A nanobody against Terriglobus DsbC

A glycine in a proline-flanked loop marks this site on the disulphide bond corrector protein DsbC from Terriglobus. Having no side chain, it lets a binder come right up to its backbone.

Target sequence: MRKVLAALAVLLISTAGATAQRPGSVQWSASVKPSAHAGEYVVELHADVESGWHVYSAKQAPGGPLPLVIRVEQGAPFSLDGAITGSNPIQHHDASFNLDTEYFTGTFLLDVPVKSTTQGPGDVPLAVRFQMCSDTTCMPPRTIHLVAKVNAS

Starting nanobody: EVQLVESGGGLVQAGDSLRLSCTASGRTDDIFAMAWFRQAPGKEREFVSVIQWESGFTDYADSVRGRFSISADSAKNTVYLQMNSLKPEDTAVYYCAVKGWPRGRNYRDVNAYAHWGQGTQVTVSS

This is the structural model for those sequences.
Amino acid sequence: MRKVLAALAVLLISTAGATAQRPGSVQWSASVKPSAHAGEYVVELHADVESGWHVYSAKQAPGGPLPLVIRVEQGAPFSLDGAITGSNPIQHHDASFNLDTEYFTGTFLLDVPVKSTTQGPGDVPLAVRFQMCSDTTCMPPRTIHLVAKVNAS
Amino acid sequence: EVQLVESGGGLVQAGDSLRLSCTASGRTDDIFAMAWFRQAPGKEREFVSVIQWESGFTDYADSVRGRFSISADSAKNTVYLQMNSLKPEDTAVYYCAVKGWPRGRNYRDVNAYAHWGQGTQVTVSS
């Protein structure tokens, strides 16, 4: 009797035998580059993409992975002031989608030009919508929210 | 898990129109694409049309291009198949299917789709 009860208790504890693949991660941060012109700023977005994963760039063909989209959120005295530049994406033909794709791996930077509608310092609220895949799995697209602080001093 | 509910099938005459709908419920945040397939008696299930949920990208089998139109109402988690100028060759059971965000599968490949509706019969008399 005692030996059978011990075996049943062990089986009840071990129900978590299947380990799901952890979702891919990317660490985002935002800072403001120094500017010589009041009211004109460049927000630098910094991303660290988990090894084995990639984040798709802003230029994507329809029907495949979704493009990176960056916007200044409503209600703040800032707006986009030109093209987003920065790190060069990797160009790759994706056999799974049968499409040419562009993506980032590892560490990358994006320069987001913004202007102040009030000409002053403040918080620049950004929304970043992105999609990431590994060789075997794609995550659904996600939106994250960042704040870049334009200092008065 | 995703559940799919189809409607709109029926018996019509050649040249008529029908509108099929398919509503997805449950875990709909994983949906990459929704598609229609059809299976005529004695034939394999064949691709009809697909819509990529978020981008609105569409594709059609050559046999239906110009006659069928796929659309989505994302607020209702619903896709529609408008079937115009129906022919006897369009007679089949029509299936709604959902493709998640996996890699390695084509939109037109029946094996790329994880969840299927029960099917709705469309019969086109000559």

Residues are numbered sequentially along each chain, not by an antibody scheme. All structures and binding outcomes here are computed, and none has been measured.

The glycine is Gly63, and the nanobody's Gln52, Phe57 and Tyr107 gather around it. Nearby, the nanobody's Trp101 lies on a largely nonpolar patch, while its Glu54 and Arg103 pair with the target's Arg129 and Asp94, respectively. Each variant makes one change to the best nanobody so far, called the reference, and is compared with it.

Changing Arg103 to Ser in CDR3 gives a variant that ranks worse. The arginine forms a salt bridge with target Asp94, hydrogen-bonds to the Asp135 backbone and lies against Asp135, Thr136 and Cys138. Serine is probably too short to span these partners, and the complex cannot be modelled with confidence.

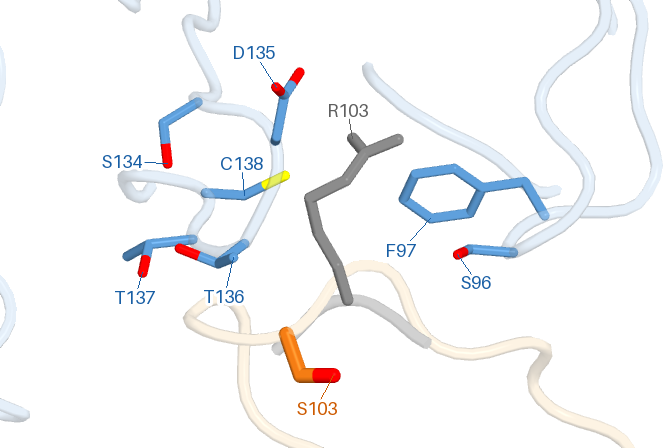
Arg103 to Ser, with the old side chain gray, the new one orange and target residues blue, including Phe97, Asp135 and Cys138. Throughout, dashed lines are the polar contacts of just the one model drawn; a bond that most other predictions lack is treated as absent in the text.

With Arg105 to Val, also in CDR3, predicted affinity falls. The arginine only grazes target Ser96, and the variant has no reliable placement, so the contacts do not explain the loss.

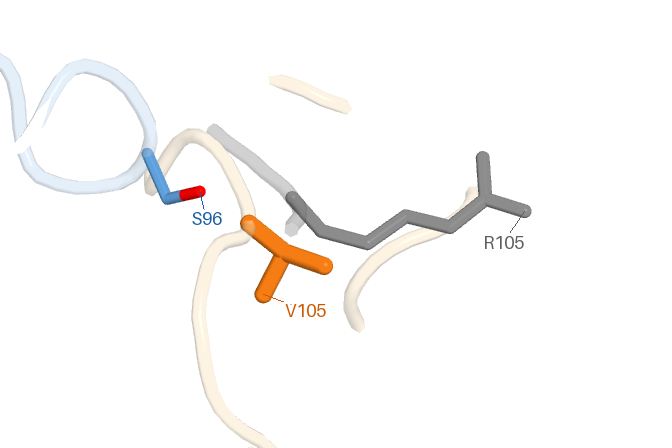
Arg105 to Val beside target Ser96.

Phe32 to Asn in CDR1 ranks far better and becomes the reference. The phenyl ring rests on target Gly64 and Phe97, whereas asparagine makes no lasting contact. The nanobody's Arg105 now settles against Phe97, which suggests that removing the ring makes room for CDR3.

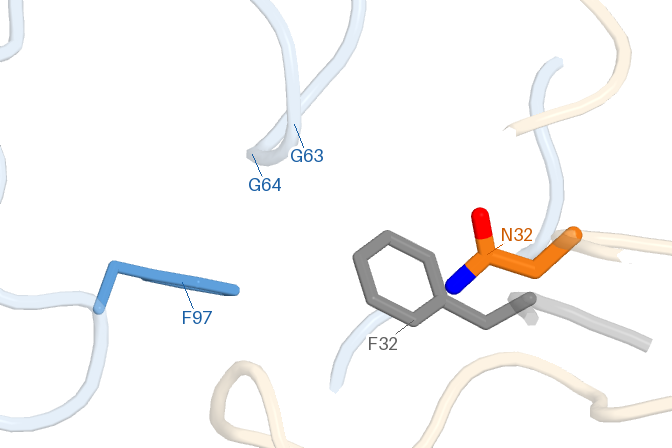
Phe32 to Asn near target Gly63, Gly64 and Phe97.

Trp101 to Leu in CDR3 is predicted to diminish binding sharply. The indole covers target Leu66, Gln131, Pro140 and Pro141, and with leucine no dependable complex emerges. Prolines stack well against aromatic rings, so the patch probably needs a broad, flat face as well as hydrophobicity.

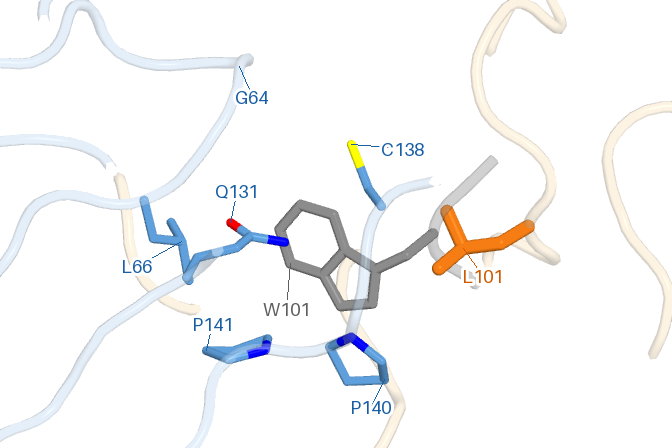
Trp101 to Leu, overlaid on the earlier pose, with target Leu66, Gln131, Pro140 and Pro141.

When Phe57 is changed to Asp in CDR2, the nanobody is predicted to bind much more weakly. The ring lies against target Pro62 and Gly63, which offer a carboxylate no positive charge to offset its loss of water. That mismatch is a plausible cause, though the variant's position is uncertain.

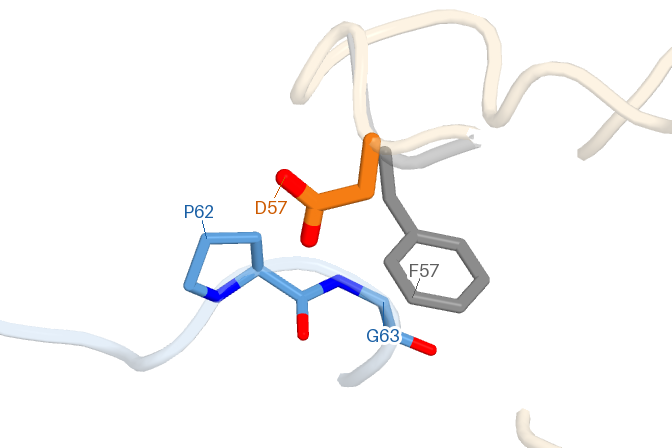
Phe57 to Asp, overlaid on the earlier pose, with target Pro62 and Gly63.

Ser55 to Arg in CDR2 ranks worse. Serine just brushes target Pro62, Gly63 and Leu66, while arginine hydrogen-bonds to the Gln60 backbone and leans on Leu66 and Pro67. The added contacts do not explain the result, but may fail to repay the cost of immobilizing a long, charged side chain.

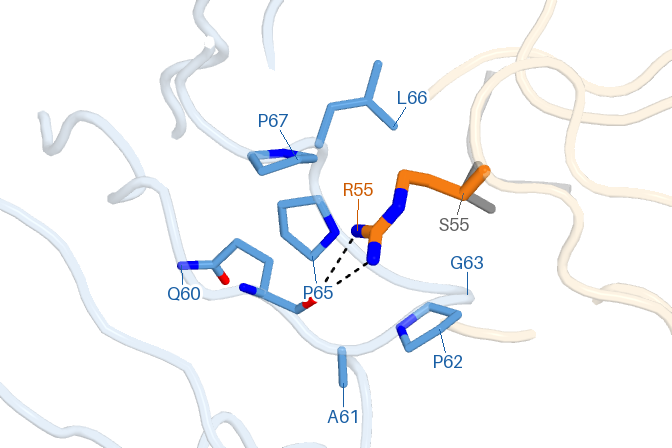
Ser55 to Arg among target residues including Gln60, Leu66 and Pro67.

On changing Pro102 to Thr in CDR3, predicted affinity rises, and the change is carried forward. Neither residue keeps in contact with the target, but neighboring Arg103 gains packing against target Ser96 and Phe97. Releasing proline's backbone constraint may let the arginine seat more fully.

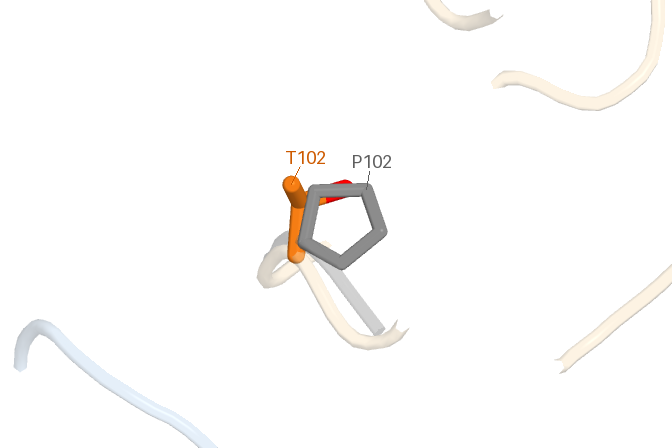
Pro102 to Thr, with no target residue near enough to draw.

Tyr107 to Pro in CDR3 is predicted to be severely damaging. Tyrosine touches target Gly63 and hydrogen-bonds to its backbone, and proline does neither. The nanobody shifts: its Trp101 picks up target Pro65, but its Arg103 loses Asp94, Ser96 and Phe97. The tyrosine thus seems to help orient the whole interface, although proline may also distort the loop.

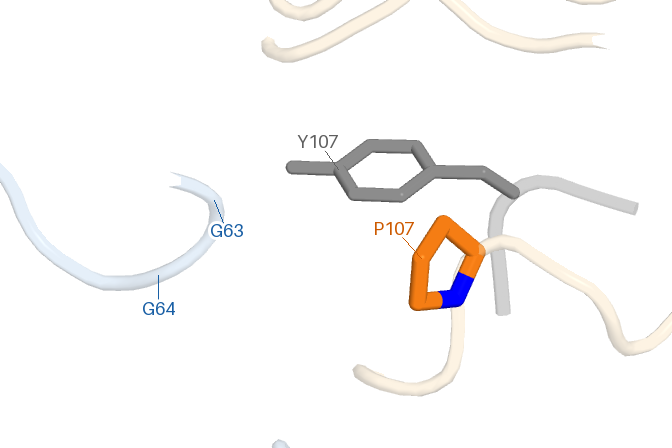
Tyr107 to Pro beside target Gly63 and Gly64.

A variant with Phe57 changed to Gln ranks far worse. The ring's contact with target Pro62 and Gly63 is removed, and no trustworthy arrangement replaces it. Since neutral glutamine fares poorly too, the missing aromatic surface is a likelier explanation at this position than aspartate's charge alone.

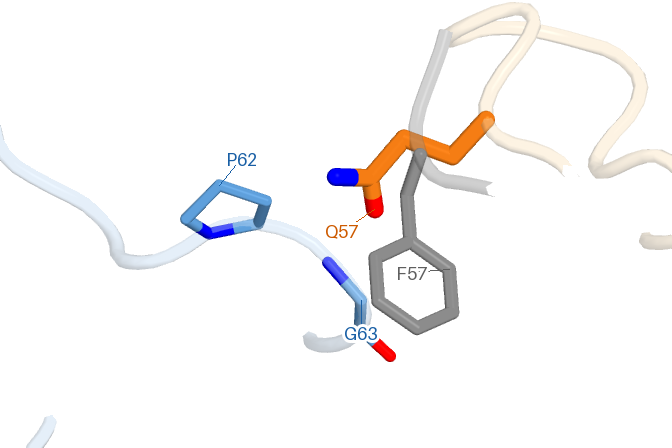
Phe57 to Gln beside target Pro62 and Gly63.

Glu54 to Phe in CDR2 is predicted to diminish binding. Phenylalanine keeps the contact with target Leu66 and adds Pro141, but gives up the salt bridge to Arg129. The nanobody's Arg103 also loses its hydrogen bond to the target's Asp135 backbone. Extra nonpolar contact apparently does not make up for these polar links.

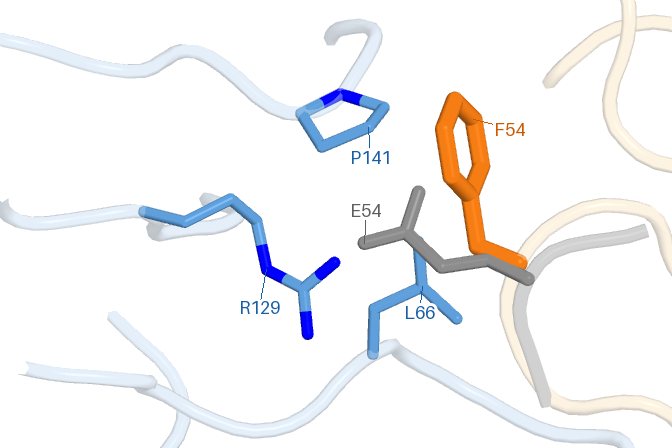
Glu54 to Phe with target Leu66, Arg129 and Pro141.

With Arg103 to Gly, the nanobody is predicted to bind more weakly. Gone are the salt bridge to target Asp94, the backbone hydrogen bonds to Ser134 and Asp135, and packing that extends from Phe97 to Thr137. The nanobody's Arg105 takes over Asp94 but leaves Gly63 and Leu99, while its Trp101 gains target Gly64 and Pro65. This rearrangement seems to compensate only in part.

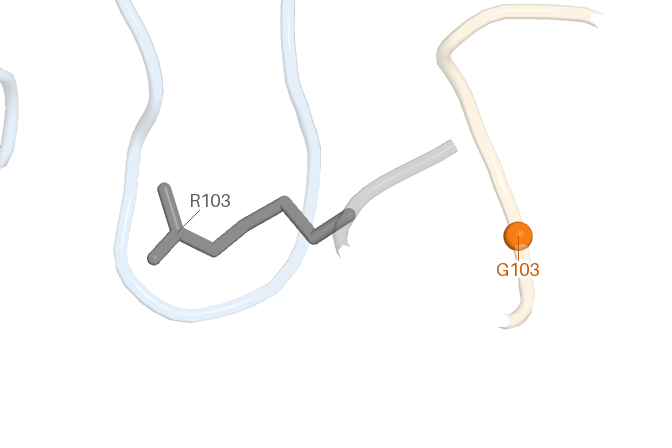
Arg103 to Gly, with the old binder overlaid on the new pose and no target residue near enough to draw.

When Trp101 is changed to Arg, predicted affinity falls steeply. The indole's fit against target Leu66, Gln131, Pro140 and Pro141 gives way to a poorly defined complex. Arginine is large and has a flat tip, but like leucine it probably cannot supply the wide nonpolar face that suits this patch.

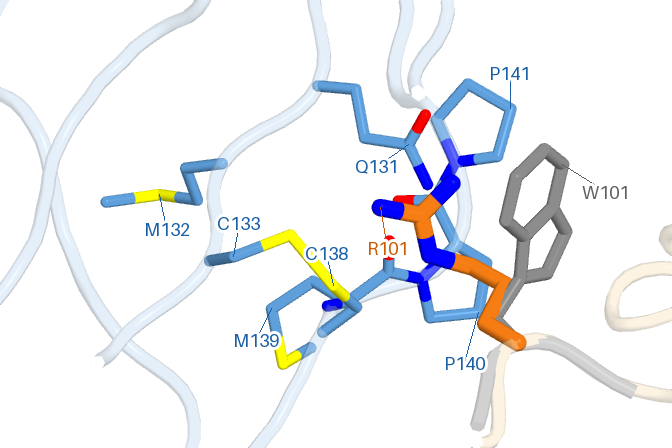
Trp101 to Arg, overlaid on the earlier pose, with target residues including Gln131, Pro140 and Pro141.

Gln52 to Ile in CDR2 ranks far worse. The glutamine amide lies against target Gly63 and hydrogen-bonds to the backbone of Gly63 and Gly64. Isoleucine's side chain cannot form such bonds, which may be why the variant finds no convincing position.

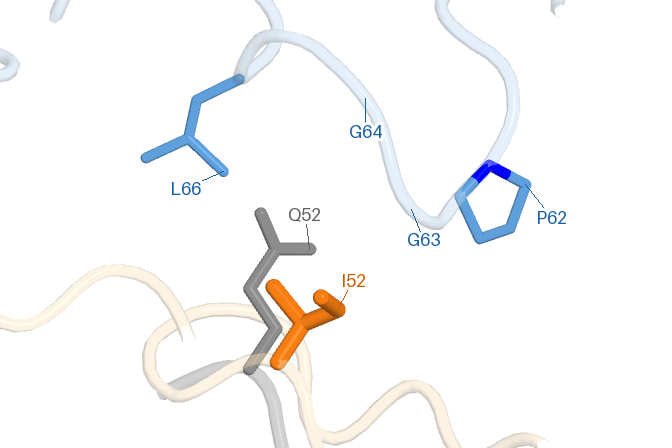
Gln52 to Ile with target Pro62, Gly63, Gly64 and Leu66.

Asn106 to His in CDR3 is predicted to boost binding, and this variant becomes the reference. Neither side chain holds on to the target, but adjacent Arg105 gains a hydrogen bond to the backbone of target Phe97. The benefit appears to be indirect, perhaps through the shape of the loop.

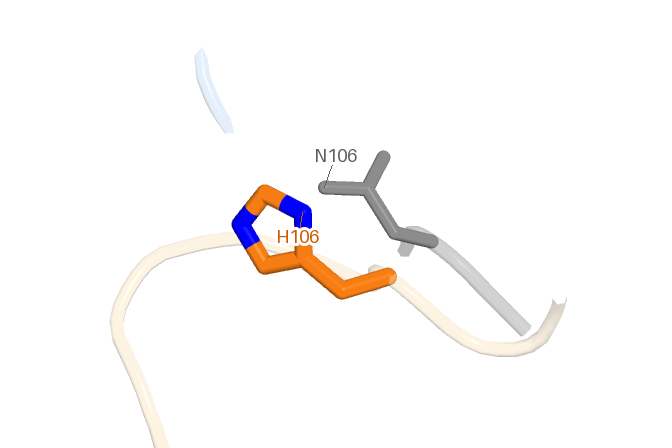
Asn106 to His, with no target residue near enough to draw.

Changing Gln52 to Lys is predicted to be highly damaging. The amide's bonds to target Gly63 and Gly64 are given up, and the variant cannot be placed reliably. Lysine can donate hydrogen bonds, so this result and that of isoleucine suggest a need for glutamine's particular length and neutral polar tip.

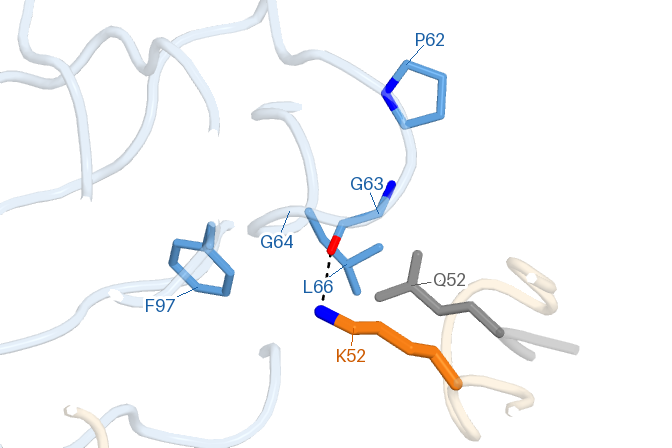
Gln52 to Lys with target residues including Gly63, Gly64 and Phe97.

Arg105 to Pro ranks far worse. In the reference, this arginine lies along target Gly63, Phe97 and Leu99 and hydrogen-bonds to the Phe97 backbone. Proline keeps only the packing against Phe97. Like valine, it lacks arginine's reach and polar tip, a likely cause of the loss, and it may also stiffen the loop.

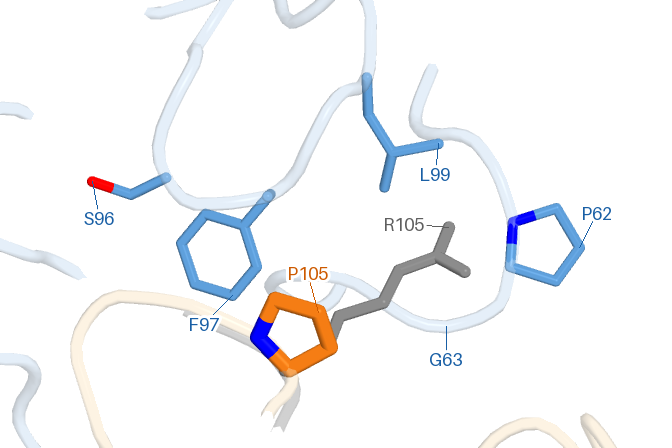
Arg105 to Pro with target residues including Gly63, Phe97 and Leu99.

The best design overall combines Phe32 to Asn, Pro102 to Thr and Asn106 to His, and is predicted to bind far more tightly than the starting nanobody. Its confidently modelled interface also places its Asp30 against target Pro140 and gives its Arg103 a hydrogen bond to target Tyr56.

Final nanobody: EVQLVESGGGLVQAGDSLRLSCTASGRTDDINAMAWFRQAPGKEREFVSVIQWESGFTDYADSVRGRFSISADSAKNTVYLQMNSLKPEDTAVYYCAVKGWTRGRHYRDVNAYAHWGQGTQVTVSS

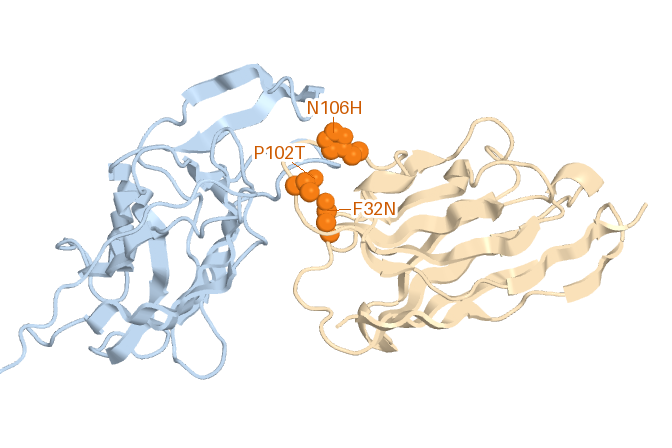
The whole final complex, with the target pale blue, the nanobody pale orange and the changed side chains as orange spheres.

The predictions favor a binder that surrounds the target's Gly63 loop with a neutral amide at position 52, an aromatic ring at 57 and a hydrogen-bonding tyrosine at 107. They also favor tryptophan at 101 for the target's Leu66, Pro140 and Pro141, glutamate at 54 for its Arg129, and arginines at 103 and 105 for its Asp94, Phe97 and nearby backbone. Shortening these arginines, replacing the aromatic rings or trading polar links for nonpolar bulk is disfavored, as are lysine at 52, arginine at 55 and proline at 105 or 107. The predicted gains come from asparagine at 32, threonine at 102 and histidine at 106, which make no lasting contact themselves and appear to help the CDR3 arginines fit the target.